# Side-chain swaps in a minibinder against a phage ABA sandwich domain

The binder covered a target surface made up of an exposed β-strand, the helix beside it and the loop following the strand. The target was a bacterial phage ABA sandwich domain-containing protein, possibly a single domain of it.

Target sequence: MSESAIEILEEQLKALLGDSVPDQAVYNINAAMELAGMLEAEGFTFQLKDMCPKSMTETNWRATFLKEDAAFSAENPQSSVAVCMAAVEALRNGS

Starting 88-residue minibinder: DEAREEVERVIEIIREEFGEENREAAEEAIEVIREALEEADDMRVEEVFYSSSANGYRYMQVVLLLEDKRIRIELALEGIEVEIEEAQ

Here is the predicted structure of the unmutated complex.
């Protein structure tokens, strides 16, 4: 993911959650999972799956937030980015 | 090598998400993975899945493929289950 795309994602999170965004959530999987915990408090179920476990050269993760009948997913080579992207989608459309 | 990097990411998730709630189960899972990596140069991670919710549900499944066996590790907050199946 390009640096400008990451900056956009960080701004989207800040617009939705303000100062509550865990520090370094886009870069660090543990911080991203703290963010997932905030969505769980809103009633979402969180899922994270490695989509390319058998590949020697490709990495792709899918993060999903589920609430009632709706699912909000995103995929990215970095797991933390996938979680943040799915969280933005869930907060914009599922809250 | 990339299988090793995937294993390290999986171990990090296990440690952070299960290490406080059930340290013994988390350490057992990590040990199983590390021993498999040392035992077989061709070990691959075949499946990684994690799920959680505010109700205290937290679940992870990791499947490791060695040359002639599969090791399935299932983690929940209450414990771990490890199953070894012969492949063929």
């Amino acid at each position: 993911m390009s640096e400008s795309a990451i900056e956009i994602l960080e701004e989207q999170l800040k617009a939705l959650l303000g100062d509550s965004v865990p520090d370094q959530a886009v870069y660090n999987i543990n911080a991203a999972m703290e963010l997932a915990g905030m969505l769980e408090a809103e009633g979402f179920t969180f899922q994270l799956k490695d989509m390319c476990p058998k590949s020697m050269t490709e990495t792709n993760w899918r993060a999903t937030f589920l609430k009632e009948d709706a699912a909000f997913s995103a995929e990215n080579p970095q797991s933390s980015v996938a979680v943040c992207m799915a969280a933005v989608e869930a907060l914009r459309n599922g809250s | 090598d990339e299988a090793r990097e995937e294993v390290e990411r999986v171990i990090e998730i296990i440690r952070e998400e299960f290490g406080e709630e059930n340290r013994e189960a988390a350490e057992e899972a990590i040990e199983v993975i590390r021993e498999a990596l040392e035992e077989a140069d061709d070990m691959r991670v075949e499946e990684v899945f994690y799920s959680s919710s505010a109700n205290g549900y937290r679940y992870m499944q990791v499947v490791l493929l060695l040359e002639d066996k599969r090791i399935r590790i299932e983690l929940a907050l209450e414990g771990i289950e490890v199953e070894i199946e012969e492949a063929q």

All structures and changes in binding were computed, and none was checked by experiment. The binder's first strand paired with the target strand through backbone hydrogen bonds, while its first helix reached the target's helix and loop. Each round modified the running best, initially the starting design.

## Round 1: E46Y and A54G

E46Y replaced a strand glutamate lying against target K54, and A54G a loop alanine touching target E40. The binder with both swaps was predicted to bind far less avidly than the running best. It could not be placed reliably on the target, leaving the cause unresolved, and was discarded.

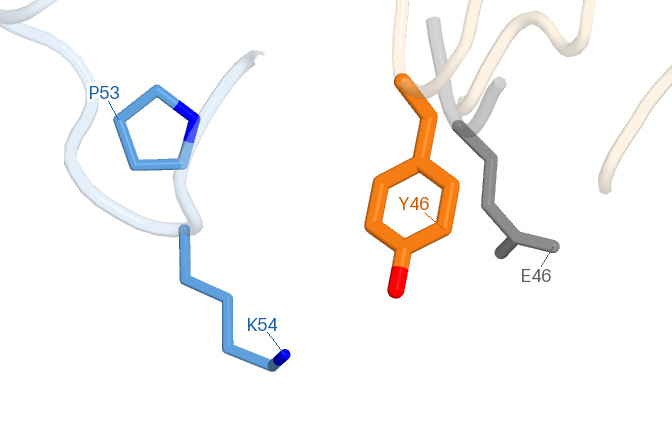
E46Y near target P53 and K54, with the old side chain gray, the new one orange and target residues blue. Throughout, dashed lines are the polar contacts of just the one model drawn; the text follows the consensus of the predictions, so the two can differ.

## Round 2: E2S and Y50V

E2S changed a helix residue touching target M56. Y50V changed a strand tyrosine resting against target M33, F46 and L48. Together they were predicted to disfavor binding strongly and were dropped. No dependable binding geometry emerged. Valine may be too short to cover that hydrophobic patch, although its effect was not isolated.

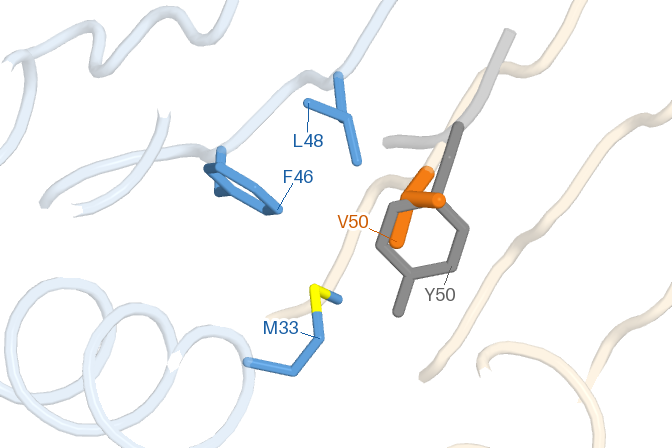
Y50V with target M33, F46 and L48.

## Round 3: R44M

R44M replaced a strand arginine that only grazed target M56. Versus the running best, this variant was predicted to be the stronger binder, and it was kept. Binder M44 lay against target K54, binder E46 gained a salt bridge to that lysine, and binder E12 reached target I29. Removing a positive charge near the lysine while offering it a nonpolar surface plausibly helped.

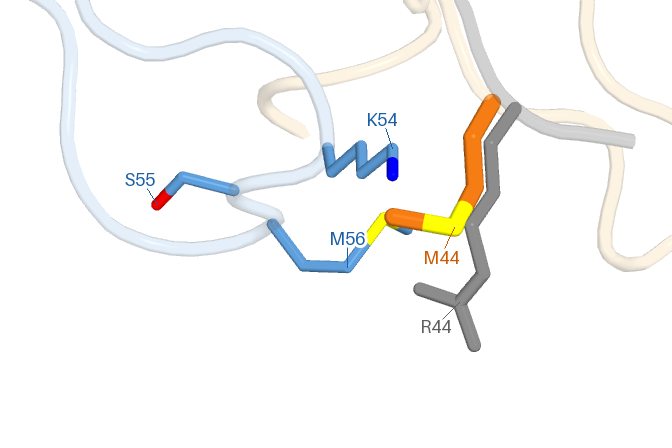
R44M with target K54, S55 and M56.

## Round 4: E6K

E6K reversed the charge of a helix glutamate close to the likewise negative target D50. The resulting binder was expected to bind more avidly and became the running best. The lysine formed a salt bridge with target D50, lay against target W61 and hydrogen-bonded to the backbone of target C52. The gain probably came from turning repulsion into attraction.

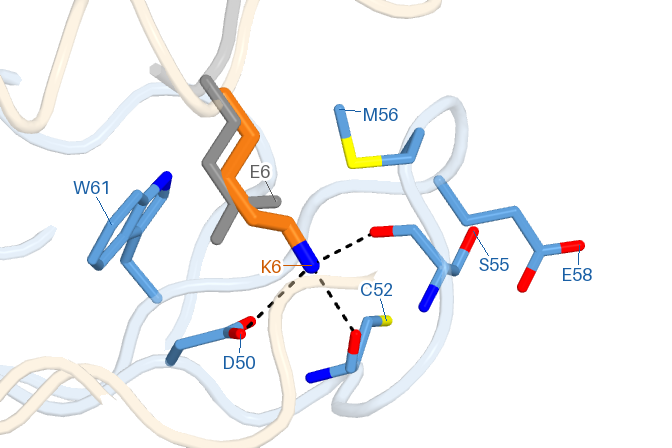
E6K with target D50, C52, W61 and neighboring residues.

## Round 5: E17Y and F49H

E17Y altered a helix residue contacting target M33, and F49H a strand residue lying across target Q47 and K49. The pair was computed to disfavor binding heavily and was not retained. Without a trustworthy model of the complex, the loss could not be traced to either swap.

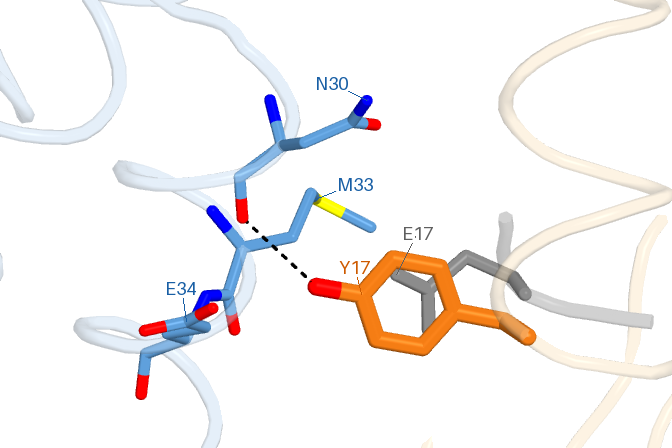
E17Y with target N30, M33 and E34.

## Round 6: V45I and E46D

V45I and E46D changed adjacent strand residues that met target K54, the valine through a backbone hydrogen bond and the glutamate through packing. The variant was modelled as a stronger binder than the running best, and both swaps were carried forward. Those contacts persisted, while binder I45 reached target M56 and binder L65, on the second strand, met target K54. A closer fit to the target loop may have been responsible.

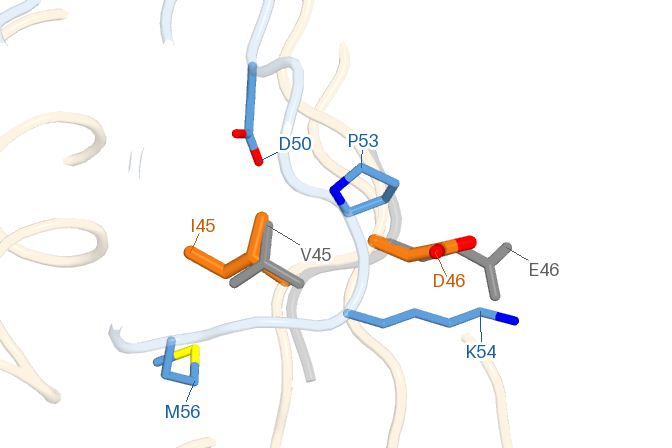
V45I and E46D with target D50, P53, K54 and M56.

## Round 7: V48Q and S52H

V48Q replaced a strand valine seated against target D50 and W61, and S52H a strand serine hydrogen-bonded to target E40. Both positions also paired with the target backbone. This binder was predicted to bind much less avidly than the running best and was set aside. Its placement was uncertain, but either larger side chain might have disturbed the strand pairing.

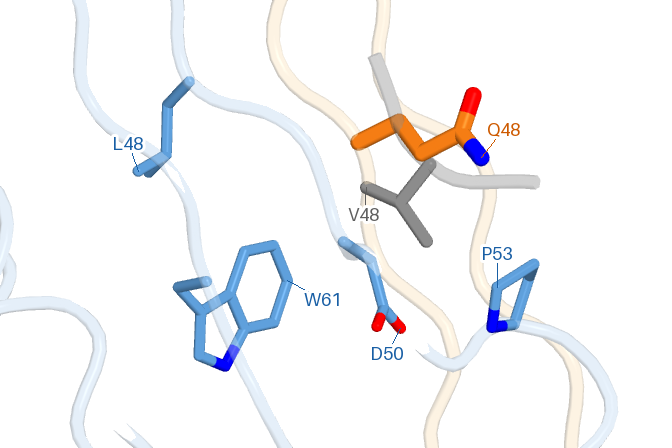
V48Q with target L48, D50, P53 and W61.

## Round 8: E16H and S51E

E16H replaced a helix glutamate touching target N30 and close to target E34. S51E replaced a strand serine hydrogen-bonded to the backbone of target F46. The swaps were predicted to favor binding, and both were kept. Binder H16 still touched target N30, while binder E51 lay along target T45 and Q47, hydrogen-bonding to the latter. These contacts, reduced repulsion from target E34, or both could explain the gain.

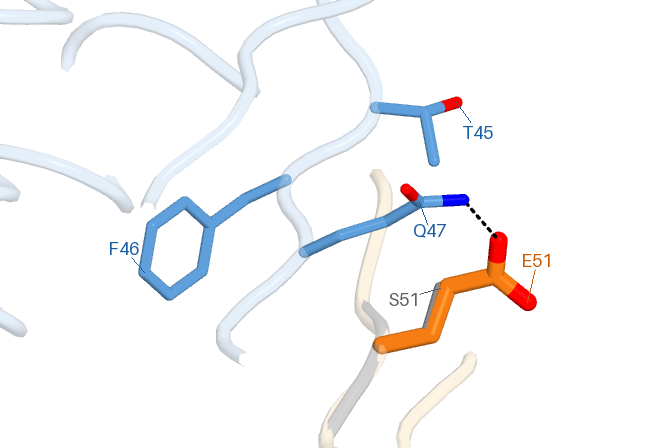
S51E with target T45, F46 and Q47.

## Round 9: E2L

E2L changed a helix glutamate that brushed target M56 and T57. Versus the running best, the variant was predicted to be about as good a binder and was not adopted. Leucine made fuller contact with target T57, apparently too peripheral to matter.

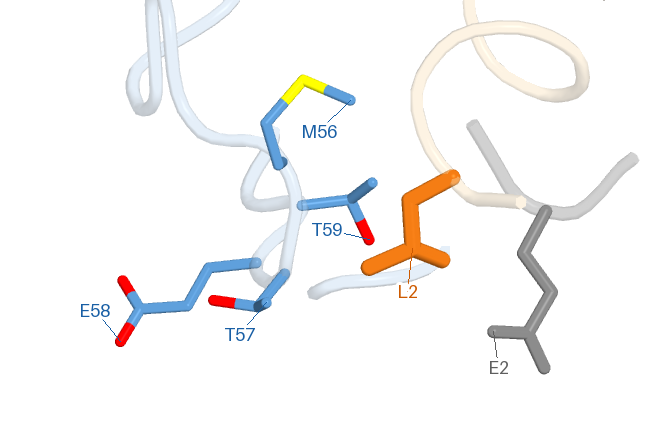
E2L with target M56, T57, E58 and T59.

## Round 10: A54P

A54P replaced the loop alanine, now in only faint contact with target E40. This binder was expected to bind about as avidly as the running best, which stayed unchanged. Proline settled against target G43 and F44, but the added contact brought no evident benefit.

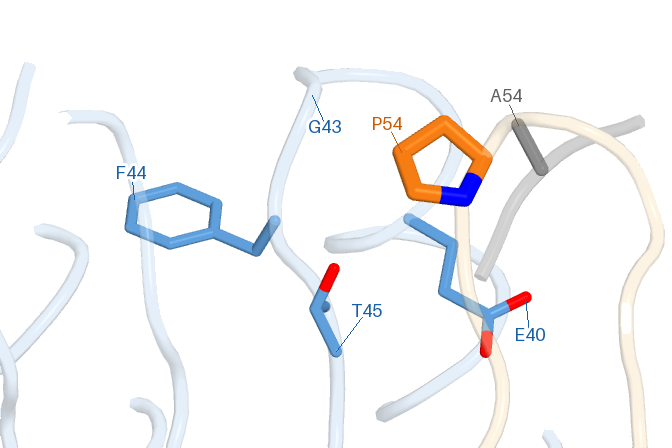
A54P with target E40, G43, F44 and T45.

## Round 11: I45V

I45V restored the original strand valine where isoleucine touched target M56 and bonded to the backbone of target K54. Its computed influence on binding was roughly neutral, and isoleucine stayed. Valine kept the hydrogen bond but lost the methionine contact. That contact therefore seemed dispensable, pointing to E46D as the likelier source of the gain in round 6.

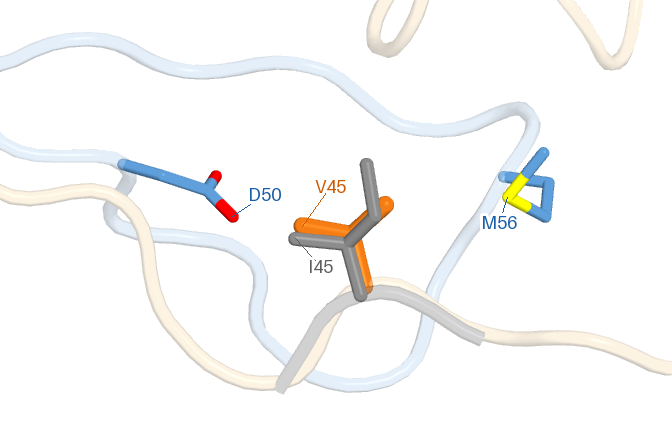
I45V with target D50 and M56.

## Round 12: E47D and A54P

E47D shortened a strand glutamate with no persistent target contact, and A54P again replaced the alanine skimming target E40. The variant was predicted to bind about as well as the running best and was not kept. Binder D47 formed a salt bridge with target K49, and proline again met target G43 and F44. Competition from water may have limited the bridge's value.

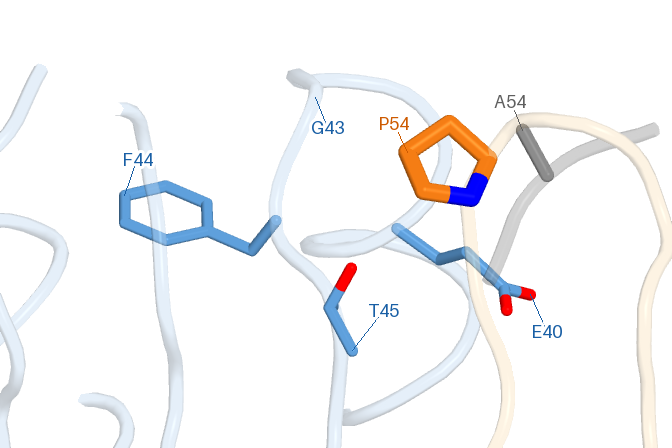
A54P beside target E40, G43, F44 and T45.

## Round 13: F49V, E51L and S53H

F49V, E51L and S53H changed one face of the strand, where phenylalanine touched target Q47 and K49, glutamate target T45 and Q47, and serine target T45. This binder was expected to bind less avidly than the running best and was discarded. Valine retained only target K49, leucine touched target Q47 without a hydrogen bond, and histidine stayed against target T45. Poorer coverage of the target strand probably outweighed new contacts from binder K6 to the target E58 backbone and from binder A54 to target G43.

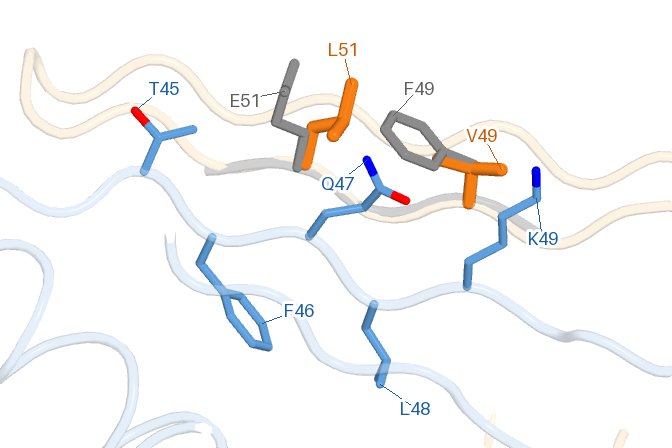
E51L and F49V with target T45, F46, Q47, L48 and K49.

## Round 14: E2L and I30V

E2L again replaced the glutamate brushing target M56 and T57, while I30V changed a second-helix residue lacking stable target contacts. Their predicted influence on binding was about neutral, and neither was kept. Leucine only grazed target M56 and valine gained no lasting contact, consistent with a largely unchanged interface.

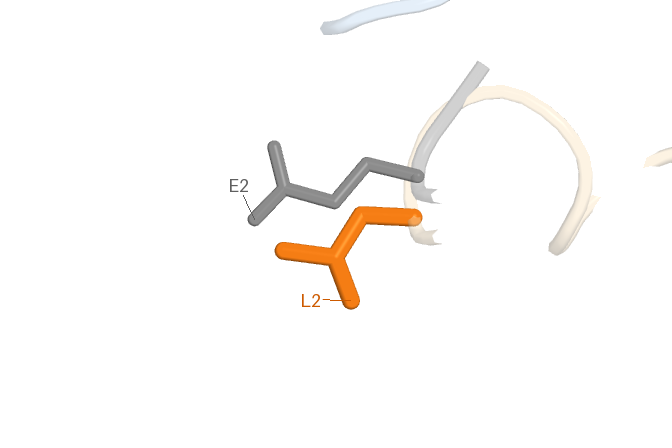
E2L, with no target residue near enough to be drawn.

## Round 15: A3L, E12D and A54P

In the first helix, A3L replaced an alanine lightly touching target M56 and T57, and E12D a glutamate against target I29 and N30. A54P replaced the loop alanine near target E40. The variant was predicted to be the stronger binder and became the running best. Leucine rested on target M56, aspartate retained target I29, and proline met target G43 and F44. Because A54P alone had been neutral, the gain probably required at least one helix swap.

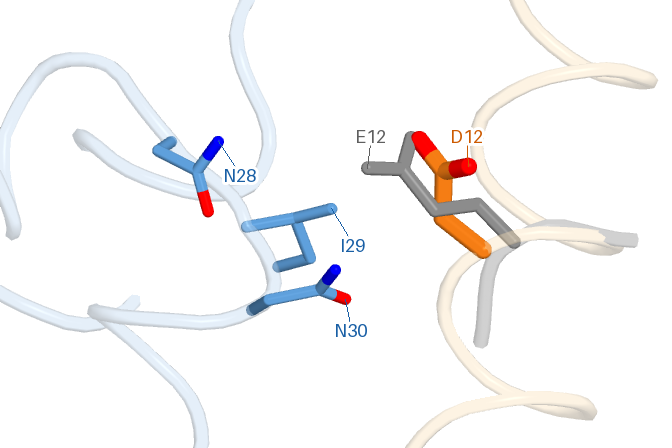
E12D with target N28, I29 and N30.

## Round 16: E17L and F49R

E17L replaced the helix glutamate against target M33, and F49R the strand phenylalanine across target Q47 and K49. This binder was predicted to bind far less avidly than the running best and was dropped. Leucine merely brushed target M33, as arginine did target L48. Binder H16 gained contact with target M33, but binder K6 lost target W61. Repulsion between arginine and target K49 may have contributed, although the swaps were not separated.

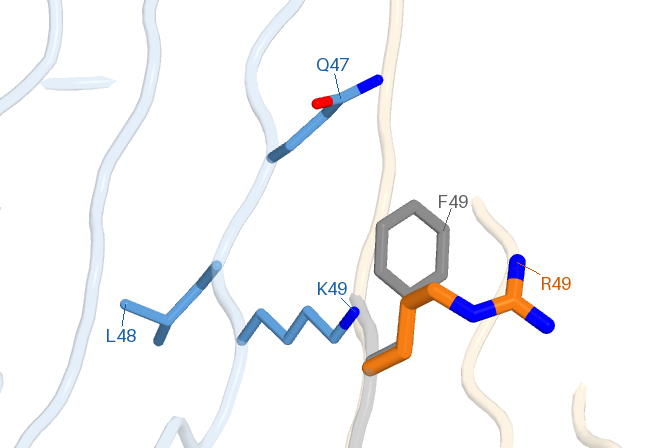
F49R with target Q47, L48 and K49.

## The combined swaps

The overall best design came from round 15 and carried A3L, E6K, E12D, E16H, R44M, V45I, E46D, S51E and A54P. It was predicted to bind far better than the starting design, with a confidently modelled interface.

Final sequence: DELREKVERVIDIIRHEFGEENREAAEEAIEVIREALEEADDMMIDEVFYESSPNGYRYMQVVLLLEDKRIRIELALEGIEVEIEEAQ

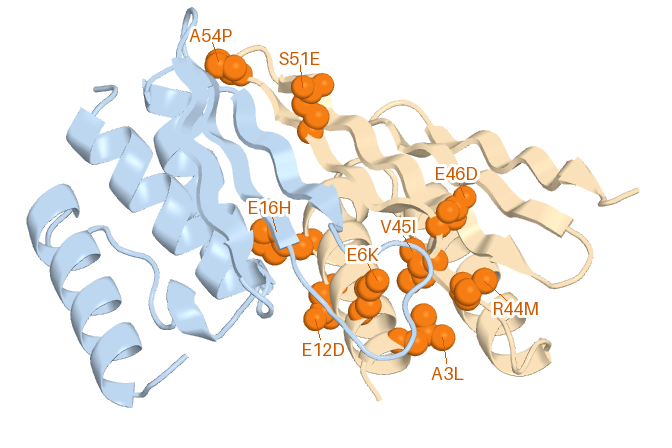
The final complex, with the target pale blue, the binder pale orange and side chains differing from the start as orange spheres.

## What the predictions favor

The predictions favor a binder strand paired with the backbone of target F46, L48 and D50. Along it, the best design kept compact, nonpolar V48 against target W61, aromatic F49 across target Q47 and K49, aromatic Y50 over target M33 and F46, and small, polar S52 bonded to target E40. Every variant altering these residues or binder E17 fared worse, though always with several swaps at once.

Around this core, the best-supported preferences are lysine at binder position 6, opposite target D50, and methionine rather than arginine at 44, beside target K54. Aspartate at binder position 46, salt-bridged to that lysine in the final model, probably helps too. Binder H16 with E51, and L3 with D12 and P54, were favored only as groups, while extra contacts at binder positions 2, 45, 47 and 54 seemed to add little. The predictions argue against like charges facing across the interface, and against shrinking the strand's aromatic residues or enlarging binder V48 and S52.